Scientist: The target is an ArsR family transcriptional regulator from an unclassified Methylobacterium.

Target sequence: MHKLAPSSLSRLRTLAATGPRFYQISVYMRRLETLGLVVGTGRARPAEDSAEYEITASGRQELIERYGAS

Starting antibody Fv: VH: EVQLQQSGPGLVKPSQTLSLTCAISGDSVSSSSSRWNWIRQSPSRGLEWLGRTGYSSKWRNDYAVSVKSRITINPDTSKNQFSLQLNSVTPEDTAVYYCARLGFIDRGDIVYIRLDVWGQGTMVTVSS VL: QAVVTQPASVSGSPGQSITISCTGTSSYNIGDQAISWYQQHPGKAPKLIIYENSKRPSGISYRFSGSKSGNTASLTISGLQAEDEANYYCSSVGLFVSFGGGTKVTVL

Modelled complex:
């Protein structure tokens, strides 16, 4: 289980529930991407400094380890 | 504005398949801003989420671990509805079944998500 | 097993305020989660009354307010009325959806 800031964890939880979304590129999203918990889909909005991300299998497993199969 | 109307039989025999349908008005089953859930409620287990379906570039389903081996949720875009199939039912599957919308409020860097619209409920009894 | 704990019942007199708690465990921390609250009258579907810890959907009375501090979320009903007699559930949404066990509110 990784050490994650609340803002990173919130974005991960949201992506698990919603599916792929555009987020502004940020330290929170870079952290998740570096850990392999999310991945860029290849779509970007450069004018808004944002990219589309989706949760990975590792990201889903991270949430299962934190919150279990309730 | 958005409304969910449930239909399906209220009595199912053990070992058979429970099938329910939820019709959507005021929104689309393929909306990228909504996900479509089934939840059930019984005295012994309370409110229990079963799973969801939704579309964002492709269809994705997520199921609760407790029912994952027996459940299927199918969208039907032509009828603007989604269904629940739960195989091999036992009396422990007796419950009131609800469909519900997980709606998104997009604020850019933050998205609020919540189960904001519910169907009327269908009491399903599993008994011989 | 419920991953959050609610009291089984809370009661109050008309016009008073009551508060319902929703507490995570040491292994299920809700401090980093967005909590929703649902009201359910007998025989009816649950109705969303609070989302994102403290936000009210359109059409929900200002008498309902929500907050979260540490590992506990709270729903407060002020100006208690007979129609507030119902069951109340807290919930969180992520990869899975979890619900508390519910609290029956009785208006005396």

The structures and outcomes discussed here are a model's predictions, and none has been confirmed by measurement.

Numbering each chain sequentially, what does heavy R52->E do?

Colleague: Heavy R52, in CDR-H2, hydrogen-bonds to the backbone of target A16 and rests against A17. Glutamate is expected to hurt badly, and the model can no longer place the antibody reliably. Arginine can donate hydrogen bonds to backbone carbonyls, which a carboxylate would probably repel.

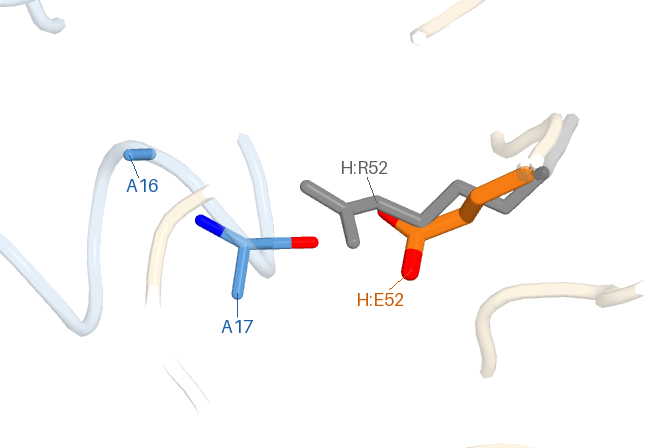
Heavy R52->E laid onto the earlier pose by target A16 and A17, with the old side chain gray, the new one orange and target residues blue. In every panel, a dashed line is a polar contact in that particular model; only those that persist from model to model count as bonds in the text.

Scientist: What about heavy R35->K?

Colleague: Heavy R35, in CDR-H1, lies against target T18 and hydrogen-bonds to its backbone. This mutant is far inferior by the score, and its binding geometry is uncertain. Lysine keeps the charge, so arginine's reach and flat, hydrogen-bonding tip probably matter.

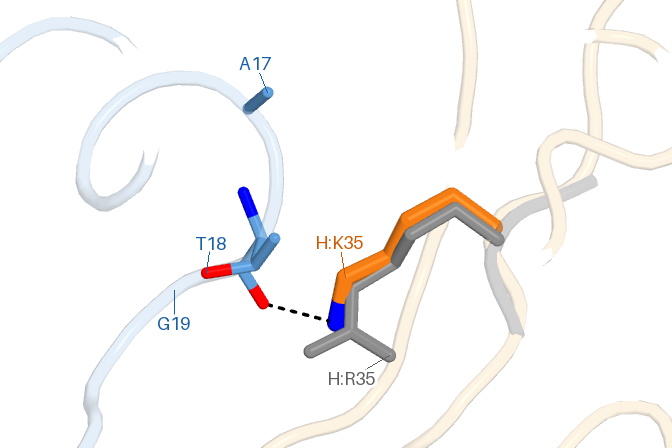
Heavy R35->K near target A17, T18 and G19.

Scientist: How does light V93->Q fare?

Colleague: Light V93, in CDR-L3, uses its backbone to hydrogen-bond with target R13. The mutation is expected to hurt, and no dependable arrangement emerges. Glutamine has the same backbone, so that contact doesn't explain the loss. Perhaps the branched valine helps hold the loop's shape.

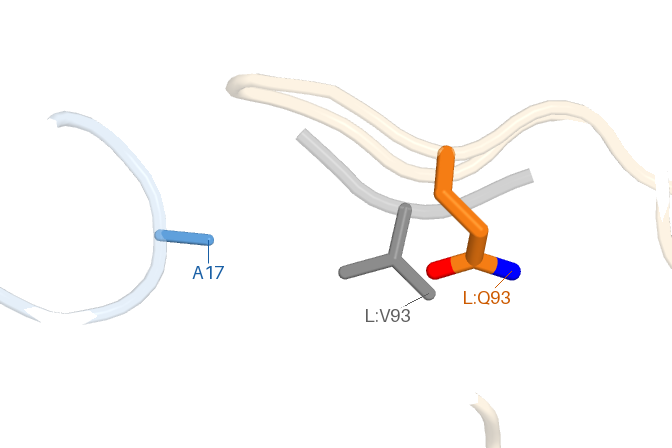
Light V93->Q near target A17.

Scientist: And heavy G108->T?

Colleague: Heavy G108, in CDR-H3, only grazes target R21 and F22. The score is about level, so the starting design stays. Threonine makes no lasting contact with the target, which may be why it is tolerated. Elsewhere, light F96 picks up target G68.

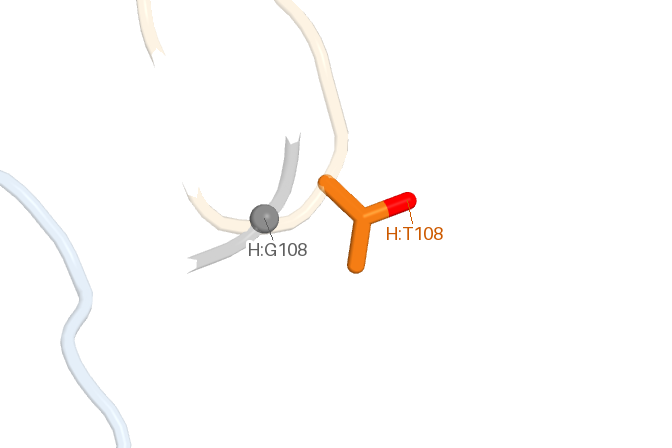
Heavy G108->T, with no target residue close enough to draw.

Scientist: What happens with heavy R52->L?

Colleague: This again replaces the arginine that meets target A16 and A17. By the score, leucine is far inferior, and the complex is poorly defined. A hydrophobic side chain might suit the alanines, but leucine cannot supply the hydrogen bond to the target backbone.

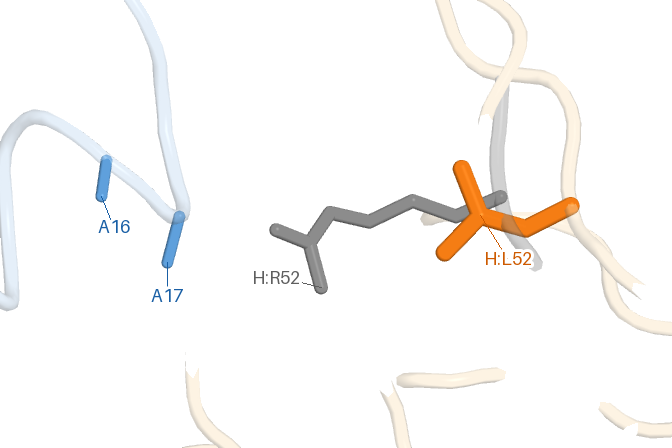
Heavy R52->L beside target A16 and A17.

Scientist: And heavy R52->W, against those same alanines?

Colleague: Tryptophan is expected to hurt severely, with no trustworthy placement on the target. Its ring has a hydrogen-bond donor, but is rigid and bulky. With acidic, aliphatic and aromatic replacements all losing, the position seems to need arginine's long, flexible reach to the target backbone.

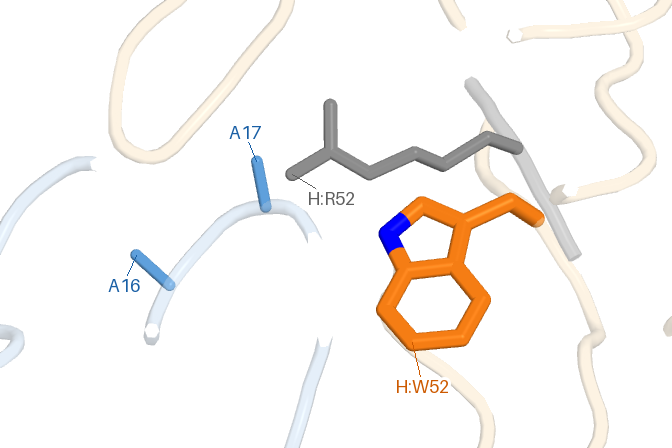
Heavy R52->W beside target A16 and A17.

Scientist: What does heavy S56->F do?

Colleague: Heavy S56, in CDR-H2, sits against target P20. The mutant comes out far inferior by the score, and the model cannot settle how it docks. Aromatic rings often stack well on proline, but there may be too little room here.

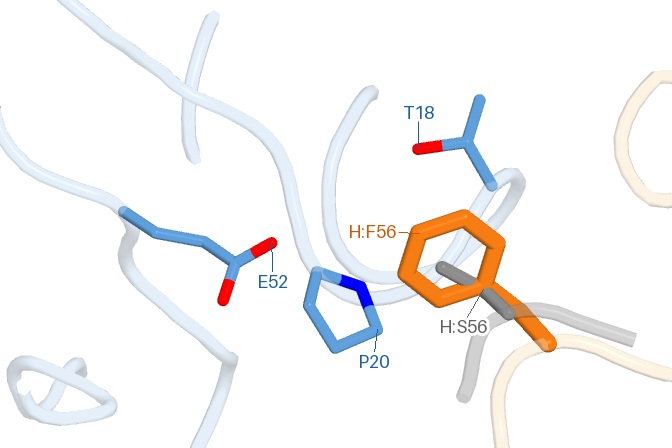
Heavy S56->F among target T18, P20 and E52.

Scientist: What about light A34->P?

Colleague: Light A34, in CDR-L1, has no consistent contact with the target. Proline is expected to help, and this becomes the best design so far. It only brushes target R13, but the backbone of light D32 gains a hydrogen bond to that arginine, and light F96 reaches target G68. Proline restricts the backbone, so it may steady the loop in a useful shape.

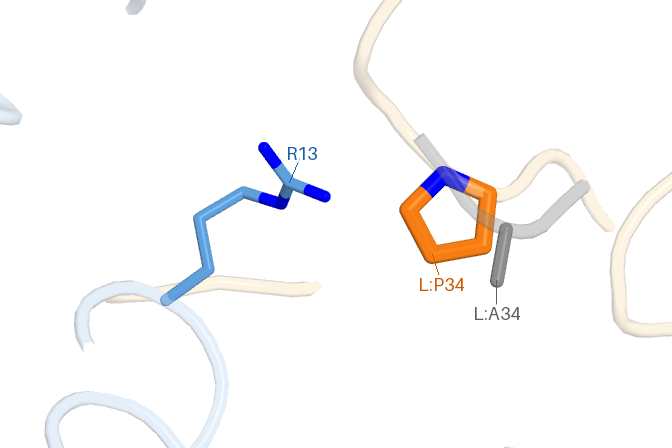
Light A34->P near target R13.

Scientist: With that proline in place, how does heavy S56->T compare?

Colleague: In this design, heavy S56 hydrogen-bonds to the backbone of target P20. Threonine is inferior by the score. It still touches P20, but the hydrogen bond is gone even though a hydroxyl remains. Together with phenylalanine, this suggests a tight spot where even an extra methyl group is unwelcome.

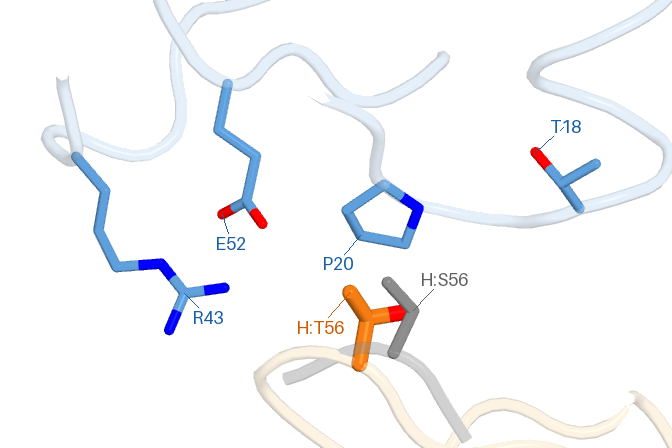
Heavy S56->T among target T18, P20, R43 and E52.

Scientist: And heavy D106->F?

Colleague: Heavy D106, in CDR-H3, forms a salt bridge with target R21. The mutation is expected to hurt a great deal. The ring lies against R21 but cannot pair with its charge. Heavy R52 also loses target A16 and A17, and heavy K58 loses its salt bridge to target E54. New contacts, from heavy D62 to target R60 and heavy D109 to target Y23, don't compensate. The aspartate probably helps position the whole heavy chain.

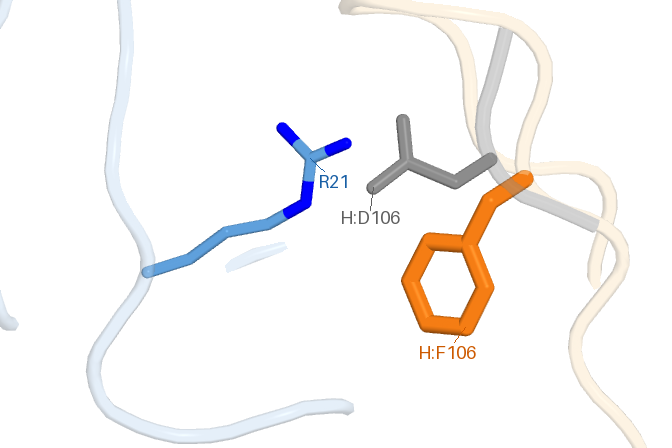
Heavy D106->F beside target R21.

Scientist: What comes of light D32->F?

Colleague: Light D32, in CDR-L1, touches target L9 and hydrogen-bonds to R13 through its own backbone. The score puts this mutant far below the best design so far, and its position on the target is unresolved. A small acidic residue probably suits the neighborhood of R13 better than a large nonpolar ring.

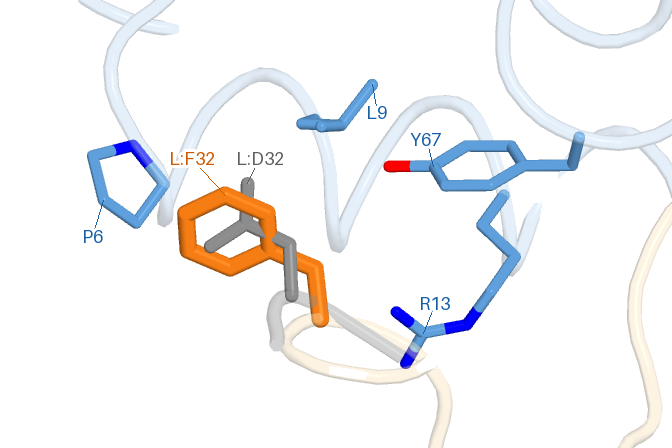
Light D32->F among target P6, L9, R13 and Y67.

Scientist: How about light N29->V?

Colleague: Light N29, also in CDR-L1, makes only glancing contact with target Y67. Valine is superior by the score and joins the proline in the best design so far. It merely skims target R66 and Y67, but light D32 gains a salt bridge to R13, and light F96 moves from target G68 to S70. Meanwhile, light Y28 loses target Y67 and light L95 loses L63. The benefit may come from the loop settling differently, though these mixed changes leave the cause unclear.

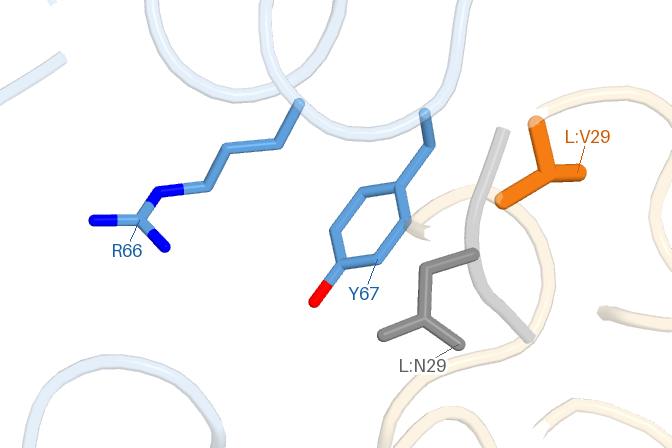
Light N29->V by target R66 and Y67, with the old binder laid onto the new pose.

Scientist: What does light L95->F do?

Colleague: Light L95, in CDR-L3, nestles among target A16, R60 and I64. Phenylalanine is expected to hurt considerably, and the model finds no convincing fit. Both residues are hydrophobic, so shape is the likely issue: a wide, flat ring may not enter the space that leucine fills.

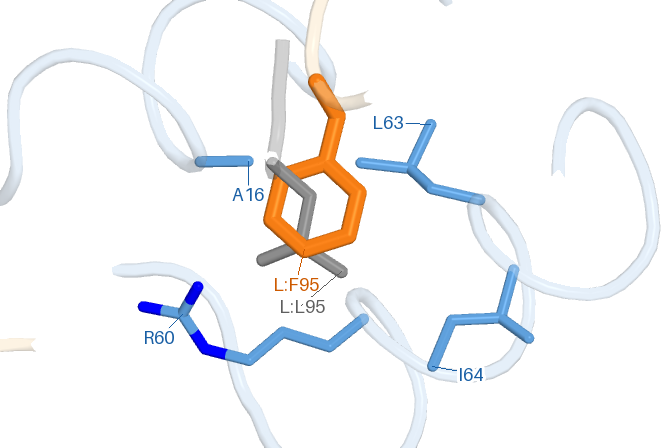
Light L95->F among target A16, R60, L63 and I64.

Scientist: And heavy F104->E?

Colleague: Heavy F104, in CDR-H3, leans on target T18. This mutation is expected to help, and it is carried into the best design so far. Glutamate keeps the T18 contact and adds a salt bridge to target R21, which heavy D106 also engages. That pairing probably outweighs two costs: heavy R35 now sits near the like charge of R21, and heavy I113 loses target T14.

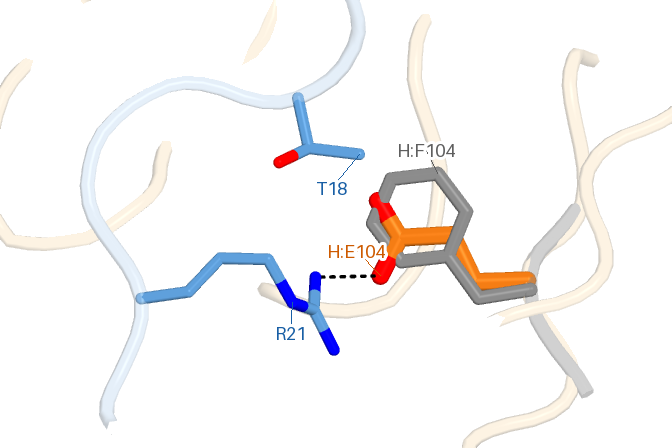
Heavy F104->E beside target T18 and R21.

Scientist: What about heavy K58->W?

Colleague: Heavy K58, in CDR-H2, touches target P20 and forms a salt bridge with E54. The mutation is expected to make little difference, so lysine stays. Tryptophan trades the salt bridge for contact across target P20, T41 and E54. Heavy R60 gains hydrogen bonds to the backbone of target L15 and A16 and touches G19, while heavy E104 slips off T18. The gains and losses appear to cancel.

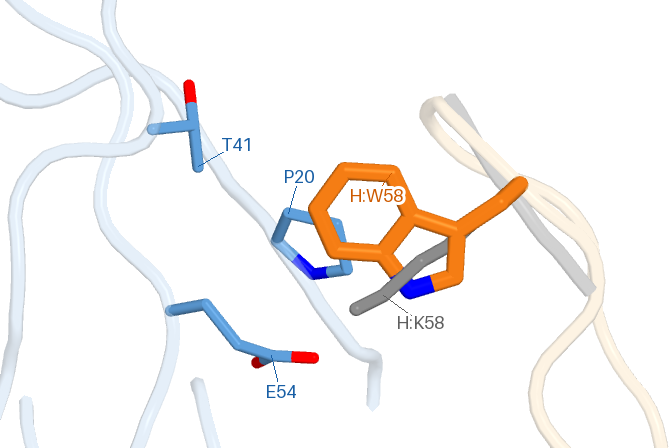
Heavy K58->W among target P20, T41 and E54.

Scientist: Which design is best overall?

Colleague: The one with light A34->P + light N29->V + heavy F104->E. It is far superior to the start by the score, and its interface is predicted with confidence.

Final sequence: VH: EVQLQQSGPGLVKPSQTLSLTCAISGDSVSSSSSRWNWIRQSPSRGLEWLGRTGYSSKWRNDYAVSVKSRITINPDTSKNQFSLQLNSVTPEDTAVYYCARLGEIDRGDIVYIRLDVWGQGTMVTVSS VL: QAVVTQPASVSGSPGQSITISCTGTSSYVIGDQPISWYQQHPGKAPKLIIYENSKRPSGISYRFSGSKSGNTASLTISGLQAEDEANYYCSSVGLFVSFGGGTKVTVL

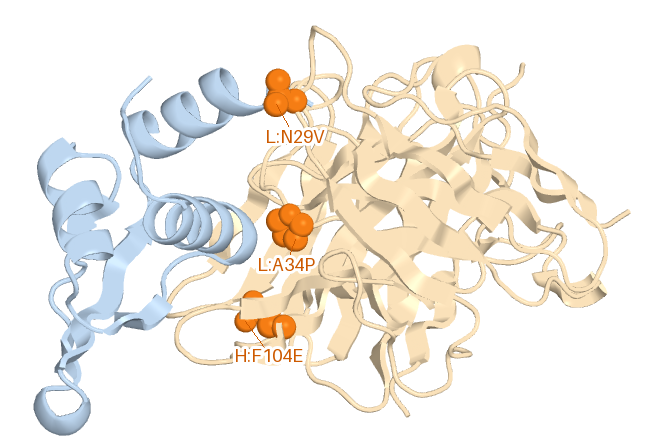
The whole final complex, with the target pale blue, the binder pale orange and side chains that differ from the start as orange spheres.

Scientist: So what does this target want from a binder?

Colleague: The predictions favor hydrogen bonds to the target backbone from A16 to P20, supplied by arginines at heavy 35 and 52 and a small serine at heavy 56. They also favor acidic residues in CDR-H3: heavy E104 and D106 pair with target R21, and heavy D109 pairs with R11, though that position is untested.

On the light chain, they favor leucine at 95 against target A16, R60 and I64, valine at 93, and aspartate at 32 by target R13 and Y67. Proline at light 34 and valine at light 29 probably help by shaping CDR-L1. In the final model, the backbone of light V29 also hydrogen-bonds to that of target Y67.

The predictions argue against replacing heavy R35 or R52, enlarging heavy S56, or putting phenylalanine at heavy 106, light 32 or light 95. Heavy 58 and 108 each tolerate the one substitution tried, with no expected gain.